# Substitutions in a nanobody designed against the Vps27 VHS domain

Target, the VHS domain of Candida glabrata vacuolar protein sorting-associated protein 27: SESIPNGELNLPVALEISDILRSRRIAPKDGMRCLKKRITNTTNNPNTQLSSWKLVEICIKNGGIPFLREICSREFMDTMEHTILKYDDSDEVVELVTTMLYELYLAFQNDSQLNYVSRVYDKLRQRGVKFP

Starting binder, a 125-residue nanobody (VHH): EVQLVESGGGVVQPGRSLRLSCAASGFTISDYFMHWVRQAPGKGLEWIGNIYLEGNTEYNPSLKSLVTISRDDSTNTLYLQMNSLRAEDTAIYYCARSEGILFGGRIGIGNFDYWGKGTLVTVSS

Folding the sequences together gives this model.
């Protein structure tokens, strides 16, 4: 899932990855963990961080509801929170990840099984993180 | 077989209201994200909004004050209420199904797995 230099994302490859998730050719939890590992391994490279989160965005758009539920897990939400708190609010990565968290909150705020999303959203909002 | 059938389109005068329906079969609409999308003559697709699994909605900010999306789970039907219609609202209106979040309404390749045939709304005086 490596992308073009400068943090640009290879869109055809990203779409193929999202199709693999939607078709269940990989278990949703395994897909989430692969994305988490890519993010964790690139913490010190801002361009690769951005491309990794852009890949997550495409997978959230196309990867299917079982995958979305894994993205809303404590495991992945903690990774989102850490990313948001690591960088300045004006950082492009922070802007992307806060937008993703907000949209997940809107989608799942009424789902009692996924209430951790709301807790992370509320916690970050109370700490002054700006959401759309 | 999954099917989405829109109805309720037609010619209306500016300022009037119109409610569109989308009858779904082959799946339960509360198990998926359901969307309304439109295409004006000579223009690209414009996302109107969606309804999530628990009934909460999100709308295109430019249309938010003019539209309301609802669904009736007992009849498996999605609705779009449009108010204060203008000539620029003339379009083919589609309902669509997804399992993904659109992040403020940008429509991308592969976002929707099933579409309806569309219903034409013409707003003319």
């Amino acid at each position: 899932s490596e992308s073009i230099p400068n943090g640009e994302l290879n869109l055809p490859v990203a779409l193929e990855i999202s199709d693999i998730l939607r078709s269940r050719r990989i278990a949703p939890k395994d897909g989430m963990r692969c994305l988490k590992k890519r993010i964790t391994n690139t913490t010190n490279n801002p361009n690769t961080q951005l491309s990794s989160w852009k890949l997550v965005e495409i997978c959230i758009k196309n990867g299917g509801i079982p995958f979305l539920r894994e993205i809303c897990s404590r495991e992945f939400m903690d990774t989102m929170e850490h990313t948001i708190l690591k960088y300045d609010d004006s950082d492009e990565v922070v802007e992307l990840v806060t937008t993703m968290l907000y949209e997940l909150y809107l989608a799942f705020q009424n789902d009692s099984q996924l209430n951790y999303v709301s807790r992370v959203y509320d916690k970050l909002r109370q700490r002054g993180v700006k959401f759309p | 077989e999954v099917q989405l059938v829109e109805s309720g389109g037609g010619v209306v005068q500016p300022g009037r209201s119109l409610r569109l329906s989308c009858a779904a079969s082959g799946f339960t609409i509360s198990d998926y994200f359901m969307h309304w999308v439109r295409q004006a003559p000579g223009k690209g697709l414009e996302w109107i909004g969606n309804i999530y699994l628990e009934g909460n909605t999100e709308y295109n900010p430019s249309l938010k004050s003019l539209v309301t999306i609802s669904r009736d789970d007992s009849t498996n039907t999605l609705y779009l209420q449009m108010n204060s219609l203008r000539a620029e609202d003339t379009a083919i209106y589609y309902c669509a199904r997804s399992e993904g979040i659109l992040f403020g309404g940008r429509i991308g390749i592969g976002n929707f797995d099933y579409w309806g045939k569309g219903t034409l709304v013409t707003v003319s005086s």

The site was mostly helical, with a hydrophobic patch (target Ile60, Ile65, Leu68, Leu104, Leu106 and Ala107) bordered by charges (target Arg22, Glu57, Lys61, Glu103 and Asp111). The starting binder met it through Phe33 in CDR1, Tyr52 and its neighbours in CDR2, and several CDR3 residues. Numbering is sequential along each chain rather than by an antibody scheme, and residues belong to the binder unless labelled as the target's.

All structures and binding outcomes here were predicted computationally, and none was measured in an assay. Each trial started from the best design so far, called the parent sequence.

## 1. p.Gly108Asp

Relative to the starting sequence, p.Gly108Asp made the nanobody a slightly better predicted binder. Neither glycine nor aspartate held a steady target contact at this CDR3 position, so the contacts did not explain the gain. The substitution was carried forward.

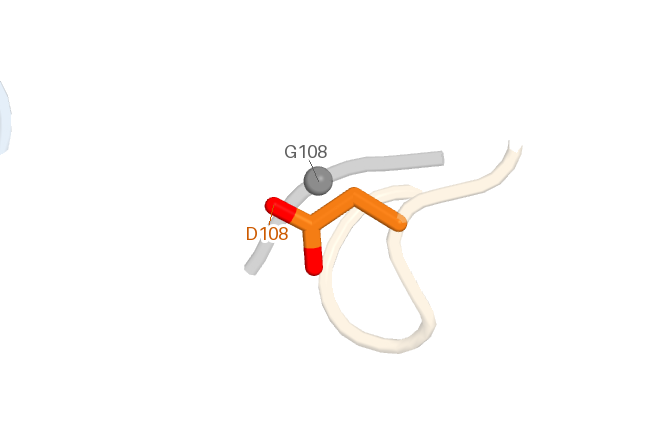
Close-up of p.Gly108Asp, with the old residue gray and the new one orange; target residues, otherwise blue, were too distant to draw. Only one of the repeated predictions is pictured each time, with dashes for its possible hydrogen bonds; some don't hold up in repeat predictions, and the text doesn't count them.

## 2. p.Glu58Lys + p.Glu99Asp + p.Asn111Tyr

Modelled against the target, p.Glu58Lys + p.Glu99Asp + p.Asn111Tyr showed a large loss in predicted affinity. In the parent sequence, CDR2 Glu58 lay against target Leu106, near the like charge of target Glu103. In CDR3, Glu99 formed a salt bridge with target Arg22, and Asn111 grazed target Lys61. The variant could not be placed reliably, leaving the cause unresolved, and it was dropped.

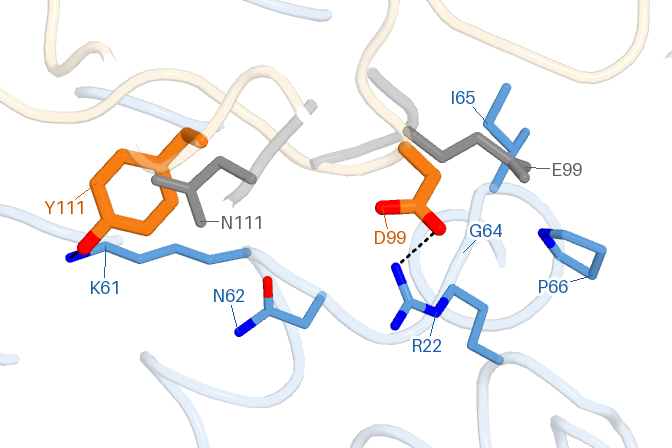
The p.Glu99Asp and p.Asn111Tyr substitutions beside target Arg22, Lys61, Asn62 and Ile65.

## 3. p.Glu54Gln + p.Glu99Asp + p.Phe103Leu

The combination p.Glu54Gln + p.Glu99Asp + p.Phe103Leu boosted predicted affinity. In CDR2, Gln54 still rested against target Asn110 and Asp111, but no longer put a negative charge beside that aspartate. Asp99 kept the salt bridge to target Arg22 and now used its own backbone to hydrogen-bond to that of target Ile65. In CDR3, Leu103 retained phenylalanine's contacts with target Glu57, Lys61, Met100 and Glu103, while losing target Ile60.

Relief of charge repulsion was a plausible contributor, although no substitution was isolated. All three entered the parent sequence.

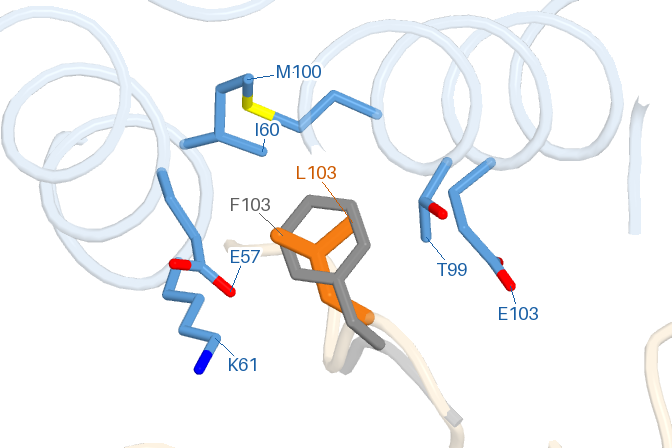
The p.Phe103Leu substitution among target Glu57, Ile60, Lys61, Met100 and Glu103.

## 4. p.Gly100Ala + p.Ile101Asp + p.Gly104Ile

Introducing p.Gly100Ala + p.Ile101Asp + p.Gly104Ile into CDR3 greatly weakened predicted affinity. Ile101 had nestled among target Ile60, Leu68, Leu104 and Ala107, with a backbone hydrogen bond to target Ile60, while both glycines only skimmed the surface. No dependable binding geometry emerged for the variant. Burying a carboxylate in that hydrophobic patch would probably be costly, and replacing the glycines may also have strained the loop. The parent sequence was retained.

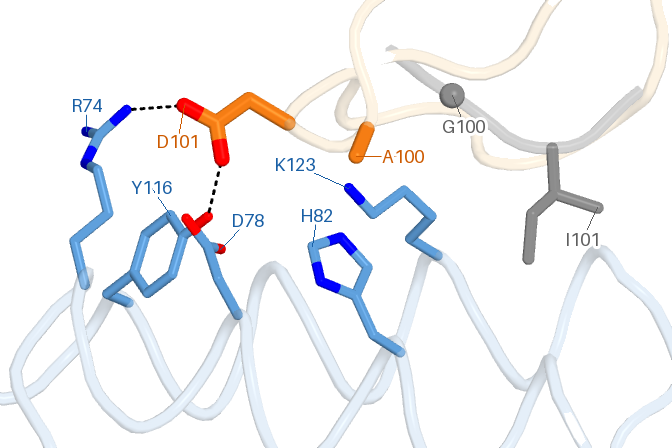
The p.Ile101Asp and p.Gly100Ala substitutions near target Arg74, Asp78, His82, Tyr116 and Lys123, with the old binder superposed on the new pose.

## 5. p.Tyr52Leu + p.Leu53Ile + p.Asp99Trp

In models of the complex, p.Tyr52Leu + p.Leu53Ile + p.Asp99Trp bound far less favorably than the parent sequence. In CDR2, Tyr52 had covered target Leu106 and Ala107, and Leu53 had touched target Ile65. The variant's placement was too uncertain to assign contacts. Tryptophan could not reproduce the Asp99 salt bridge to target Arg22 and may have crowded target Gly64 and Ile65, though the CDR2 changes could also have contributed. The variant was discarded.

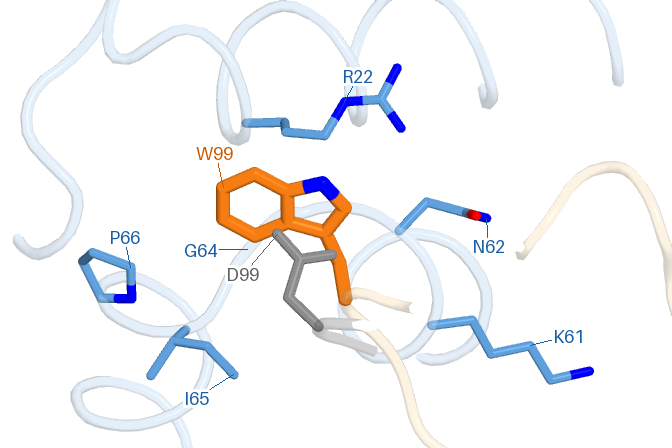
The p.Asp99Trp substitution with target Arg22, Lys61, Gly64 and Ile65.

## 6. p.Leu103Val

On its own, p.Leu103Val probably hurt predicted binding. Valine kept contact with target Glu57, Lys61 and Met100 and added target Ile60 and Thr99, but lost target Glu103. Nearby, Ile101 came away from target Leu68 and Ala107. The shorter, beta-branched side chain may have changed how the loop sat. Leucine was kept.

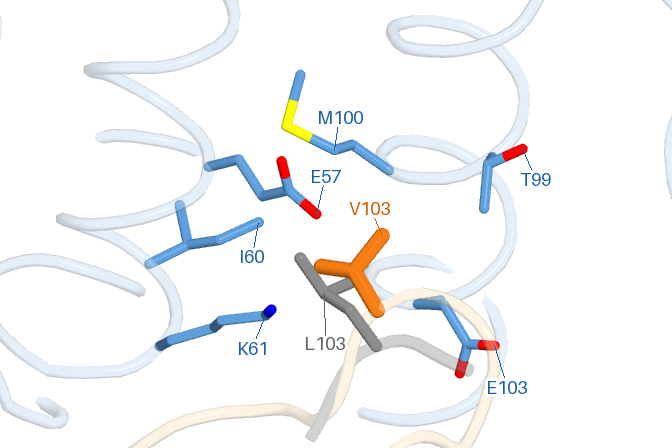
The p.Leu103Val substitution among target Glu57, Ile60, Lys61, Thr99 and Met100.

## 7. p.Glu58Ala + p.Ile101Met + p.Asp113Tyr

Relative to the parent sequence, p.Glu58Ala + p.Ile101Met + p.Asp113Tyr made a poorer predicted binder. Ala58 removed the like charge near target Glu103 but scarcely reached target Leu106. Met101 preserved isoleucine's contacts and added target Glu103. In CDR3, Asp113 had only brushed target Arg22, whereas tyrosine lay against target Arg22 and Asn62 and hydrogen-bonded to both.

Meanwhile, Asp99 lost its salt bridge to target Arg22, and Phe33 lost target Ile65. These losses may have outweighed the new contacts, and the variant was set aside.

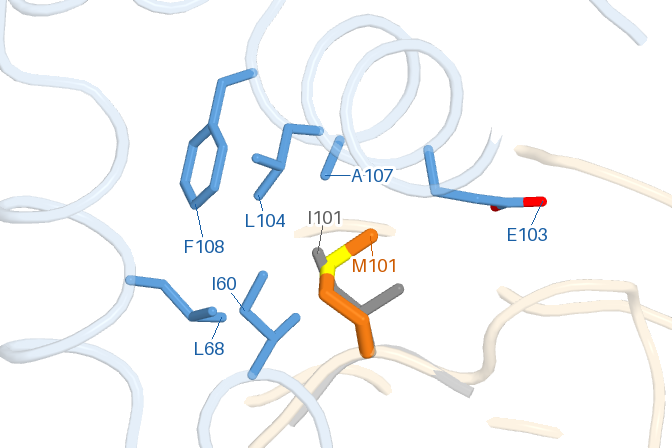
The p.Ile101Met substitution among target Ile60, Leu68, Glu103, Leu104 and Ala107.

## 8. p.Leu53Trp + p.Gly100Tyr + p.Gly104His

Variant p.Leu53Trp + p.Gly100Tyr + p.Gly104His gave a large loss in computed affinity. Leu53 had leaned on target Ile65, Gly100 had lightly touched target Ile60, Lys61 and Leu68, and Gly104 had grazed target Glu103. The prediction settled on no trustworthy arrangement. Each substitution added a bulky ring close to the target, so crowding was a possible cause. None was carried forward.

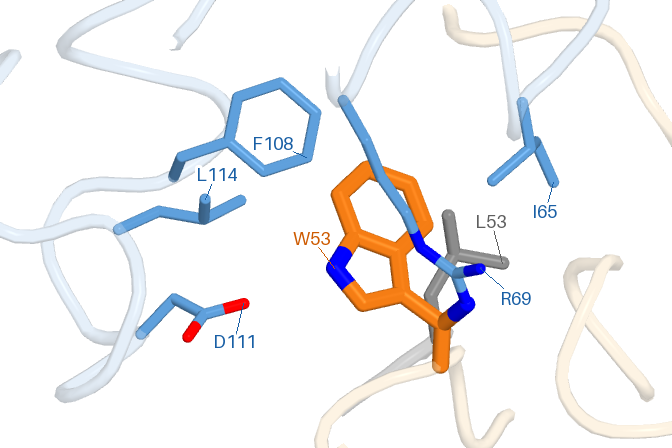
The p.Leu53Trp substitution near target Ile65, Arg69 and Phe108, with the old binder superposed on the new pose.

## 9. p.Tyr52Phe

The p.Tyr52Phe substitution largely spared predicted affinity. Phenylalanine covered target Leu106 and Ala107 as tyrosine had, suggesting that the hydroxyl added little. Ile101 lost target Leu68 and Ala107 here too, so that loss alone was a weak explanation for trial 6. With no clear gain, Tyr52 stayed.

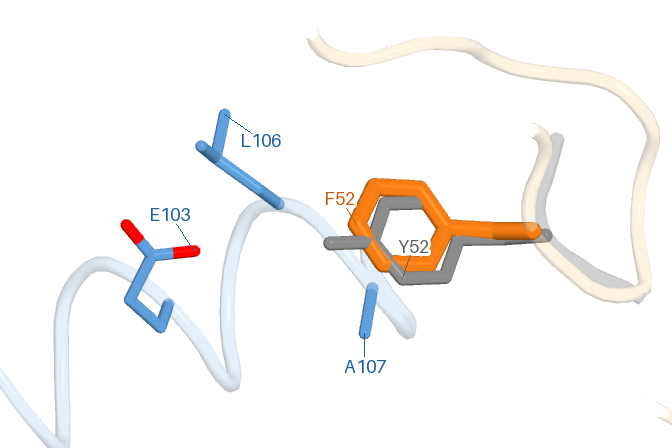
The p.Tyr52Phe substitution beside target Glu103, Leu106 and Ala107.

## 10. p.Glu58Arg + p.Asp99Glu + p.Ile109Asp

Together, p.Glu58Arg + p.Asp99Glu + p.Ile109Asp weakened predicted affinity. Arg58 replaced a like-charge pairing with a salt bridge to target Glu103. In CDR3, Asp109 bridged to target Lys61, where isoleucine had made no lasting contact. Glu99 remained against target Gly64 and Ile65 but lacked the bridge to target Arg22.

That loss may have mattered, but glutamate had formed the same bridge in an earlier parent sequence, so side-chain length alone did not account for it. The variant was dropped.

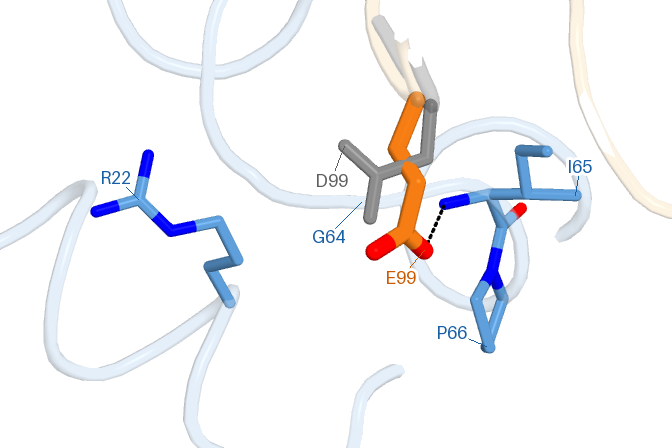
The p.Asp99Glu substitution with target Arg22, Gly64, Ile65 and Pro66.

## 11. p.Glu58Arg

In the modelled complex, p.Glu58Arg bound about as favorably as the parent sequence. Arginine kept glutamate's contact with target Leu106 and paired with target Glu103, while Ile101 again lost target Leu68 and Ala107. The salt bridge brought no net benefit, perhaps because pairing charges costs them some hydration. This result pointed to the other substitutions, or the combination, as the problem in trial 10. The parent sequence was unchanged.

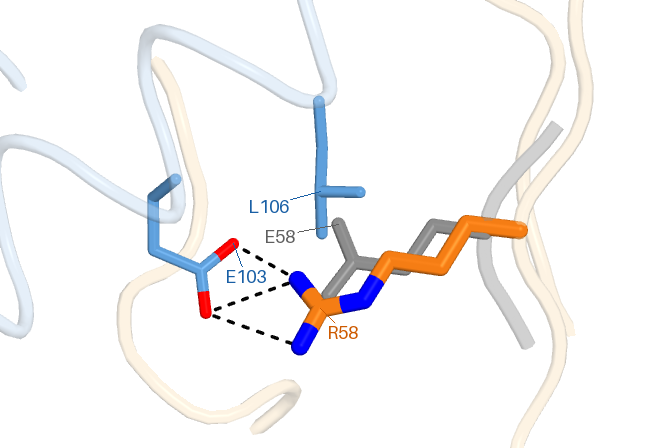
The p.Glu58Arg substitution beside target Glu103 and Leu106.

## 12. p.Leu103Tyr

The p.Leu103Tyr substitution hurt predicted binding. Tyrosine kept all of leucine's partners and added target Thr99, but in CDR2, Gln54 lost target Asp111 and Asn56 lost target Asn110. The local contacts did not explain the decline, although the larger ring may have shifted the binder. Leu103 was retained.

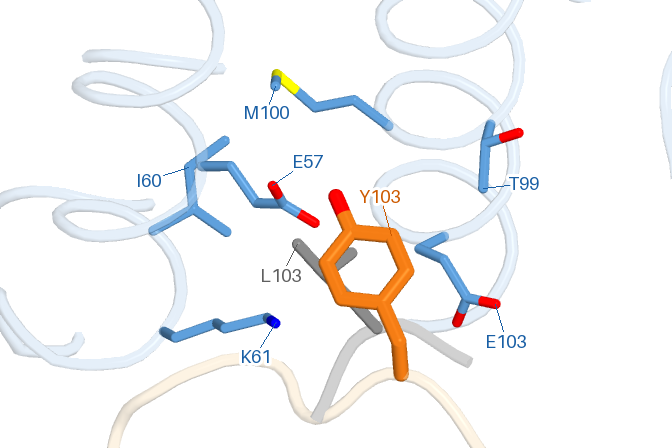
The p.Leu103Tyr substitution among target Glu57, Lys61, Thr99, Met100 and Glu103.

## 13. p.Gln54Ser

Compared with the parent sequence, p.Gln54Ser produced a poorer predicted binder. Serine left target Asn110 and Asp111, instead hydrogen-bonding to the backbone of target Leu106 and Ala107 and touching target Phe108. Tyr52 and Asn56 also gained hydrogen bonds, although Asn56 lost target Asn110. Since such bonds largely replace bonds to water, they may not have repaid the loss of glutamine's reach along the target loop. Gln54 stayed.

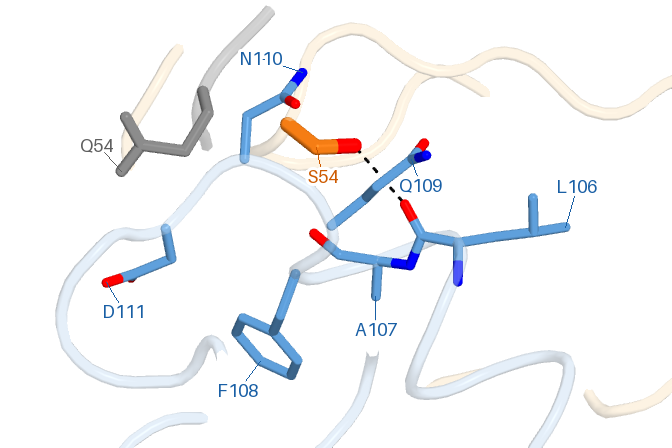
The p.Gln54Ser substitution alongside target residues Leu106 to Asp111.

## 14. p.Glu58Lys + p.Ile107Leu + p.Asn111Tyr

Variant p.Glu58Lys + p.Ile107Leu + p.Asn111Tyr showed a gain in computed affinity. Lys58 turned the like-charge pairing with target Glu103 into a salt bridge and stayed against target Leu106. Tyr111 rested on target Lys61, which asparagine had only grazed. Leu102 also met that lysine, while Leu103 exchanged it for target Thr99. CDR3 position 107 had no stable contact before or after.

Charge pairing and fuller packing may both have helped, and all three substitutions were kept. Lys58 and Tyr111 had fared badly alongside Asp99 in trial 2, so their effect appeared to depend on the residues at positions 54, 103 or 107.

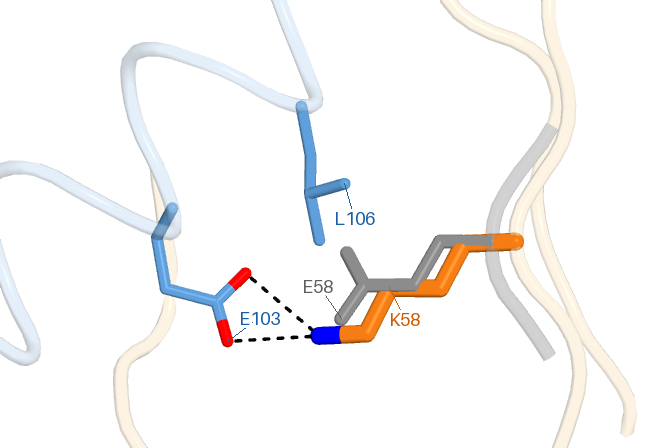
The p.Glu58Lys substitution beside target Glu103 and Leu106.

## Final design and target preferences

The best design came from trial 14: EVQLVESGGGVVQPGRSLRLSCAASGFTISDYFMHWVRQAPGKGLEWIGNIYLQGNTKYNPSLKSLVTISRDDSTNTLYLQMNSLRAEDTAIYYCARSDGILLGGRLDIGYFDYWGKGTLVTVSS

It carried p.Glu54Gln + p.Glu58Lys + p.Glu99Asp + p.Phe103Leu + p.Ile107Leu + p.Gly108Asp + p.Asn111Tyr and was predicted to bind far better than the starting binder. In its confidently modelled interface, Asp108 also formed a salt bridge with target Lys61.

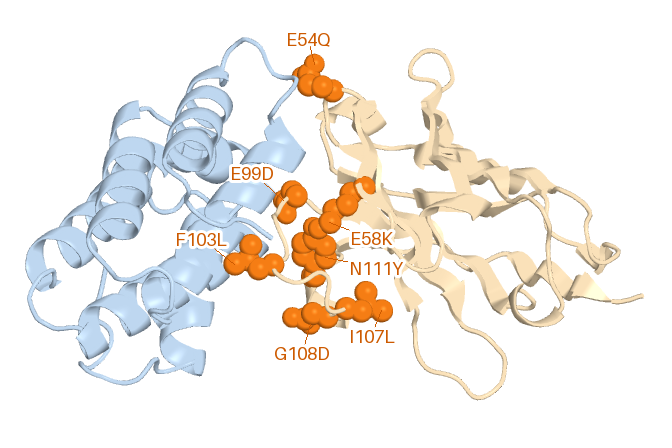
The final complex, with the target pale blue, the binder pale orange and side chains that differ from the start as orange spheres.

The predictions favored a hydrophobic centre: Phe33 and Leu53 against target Ile65, an aromatic ring at 52 over target Leu106 and Ala107, and Ile101 against target Ile60 and Leu68. At position 103, leucine was preferred to tyrosine and probably to valine.

Around that centre, they favored Asp99 paired with target Arg22, and glutamine over serine at 54 beside target Asn110 and Asp111. Lys58 facing target Glu103 and Tyr111 against target Lys61 were supported only as part of a combination.

The predictions argued against combinations that put charge at 101, bulk at 99, or larger residues in place of Gly100 and Gly104. They also discouraged trading the Asp99 salt bridge or the Gln54 contacts for new polar interactions.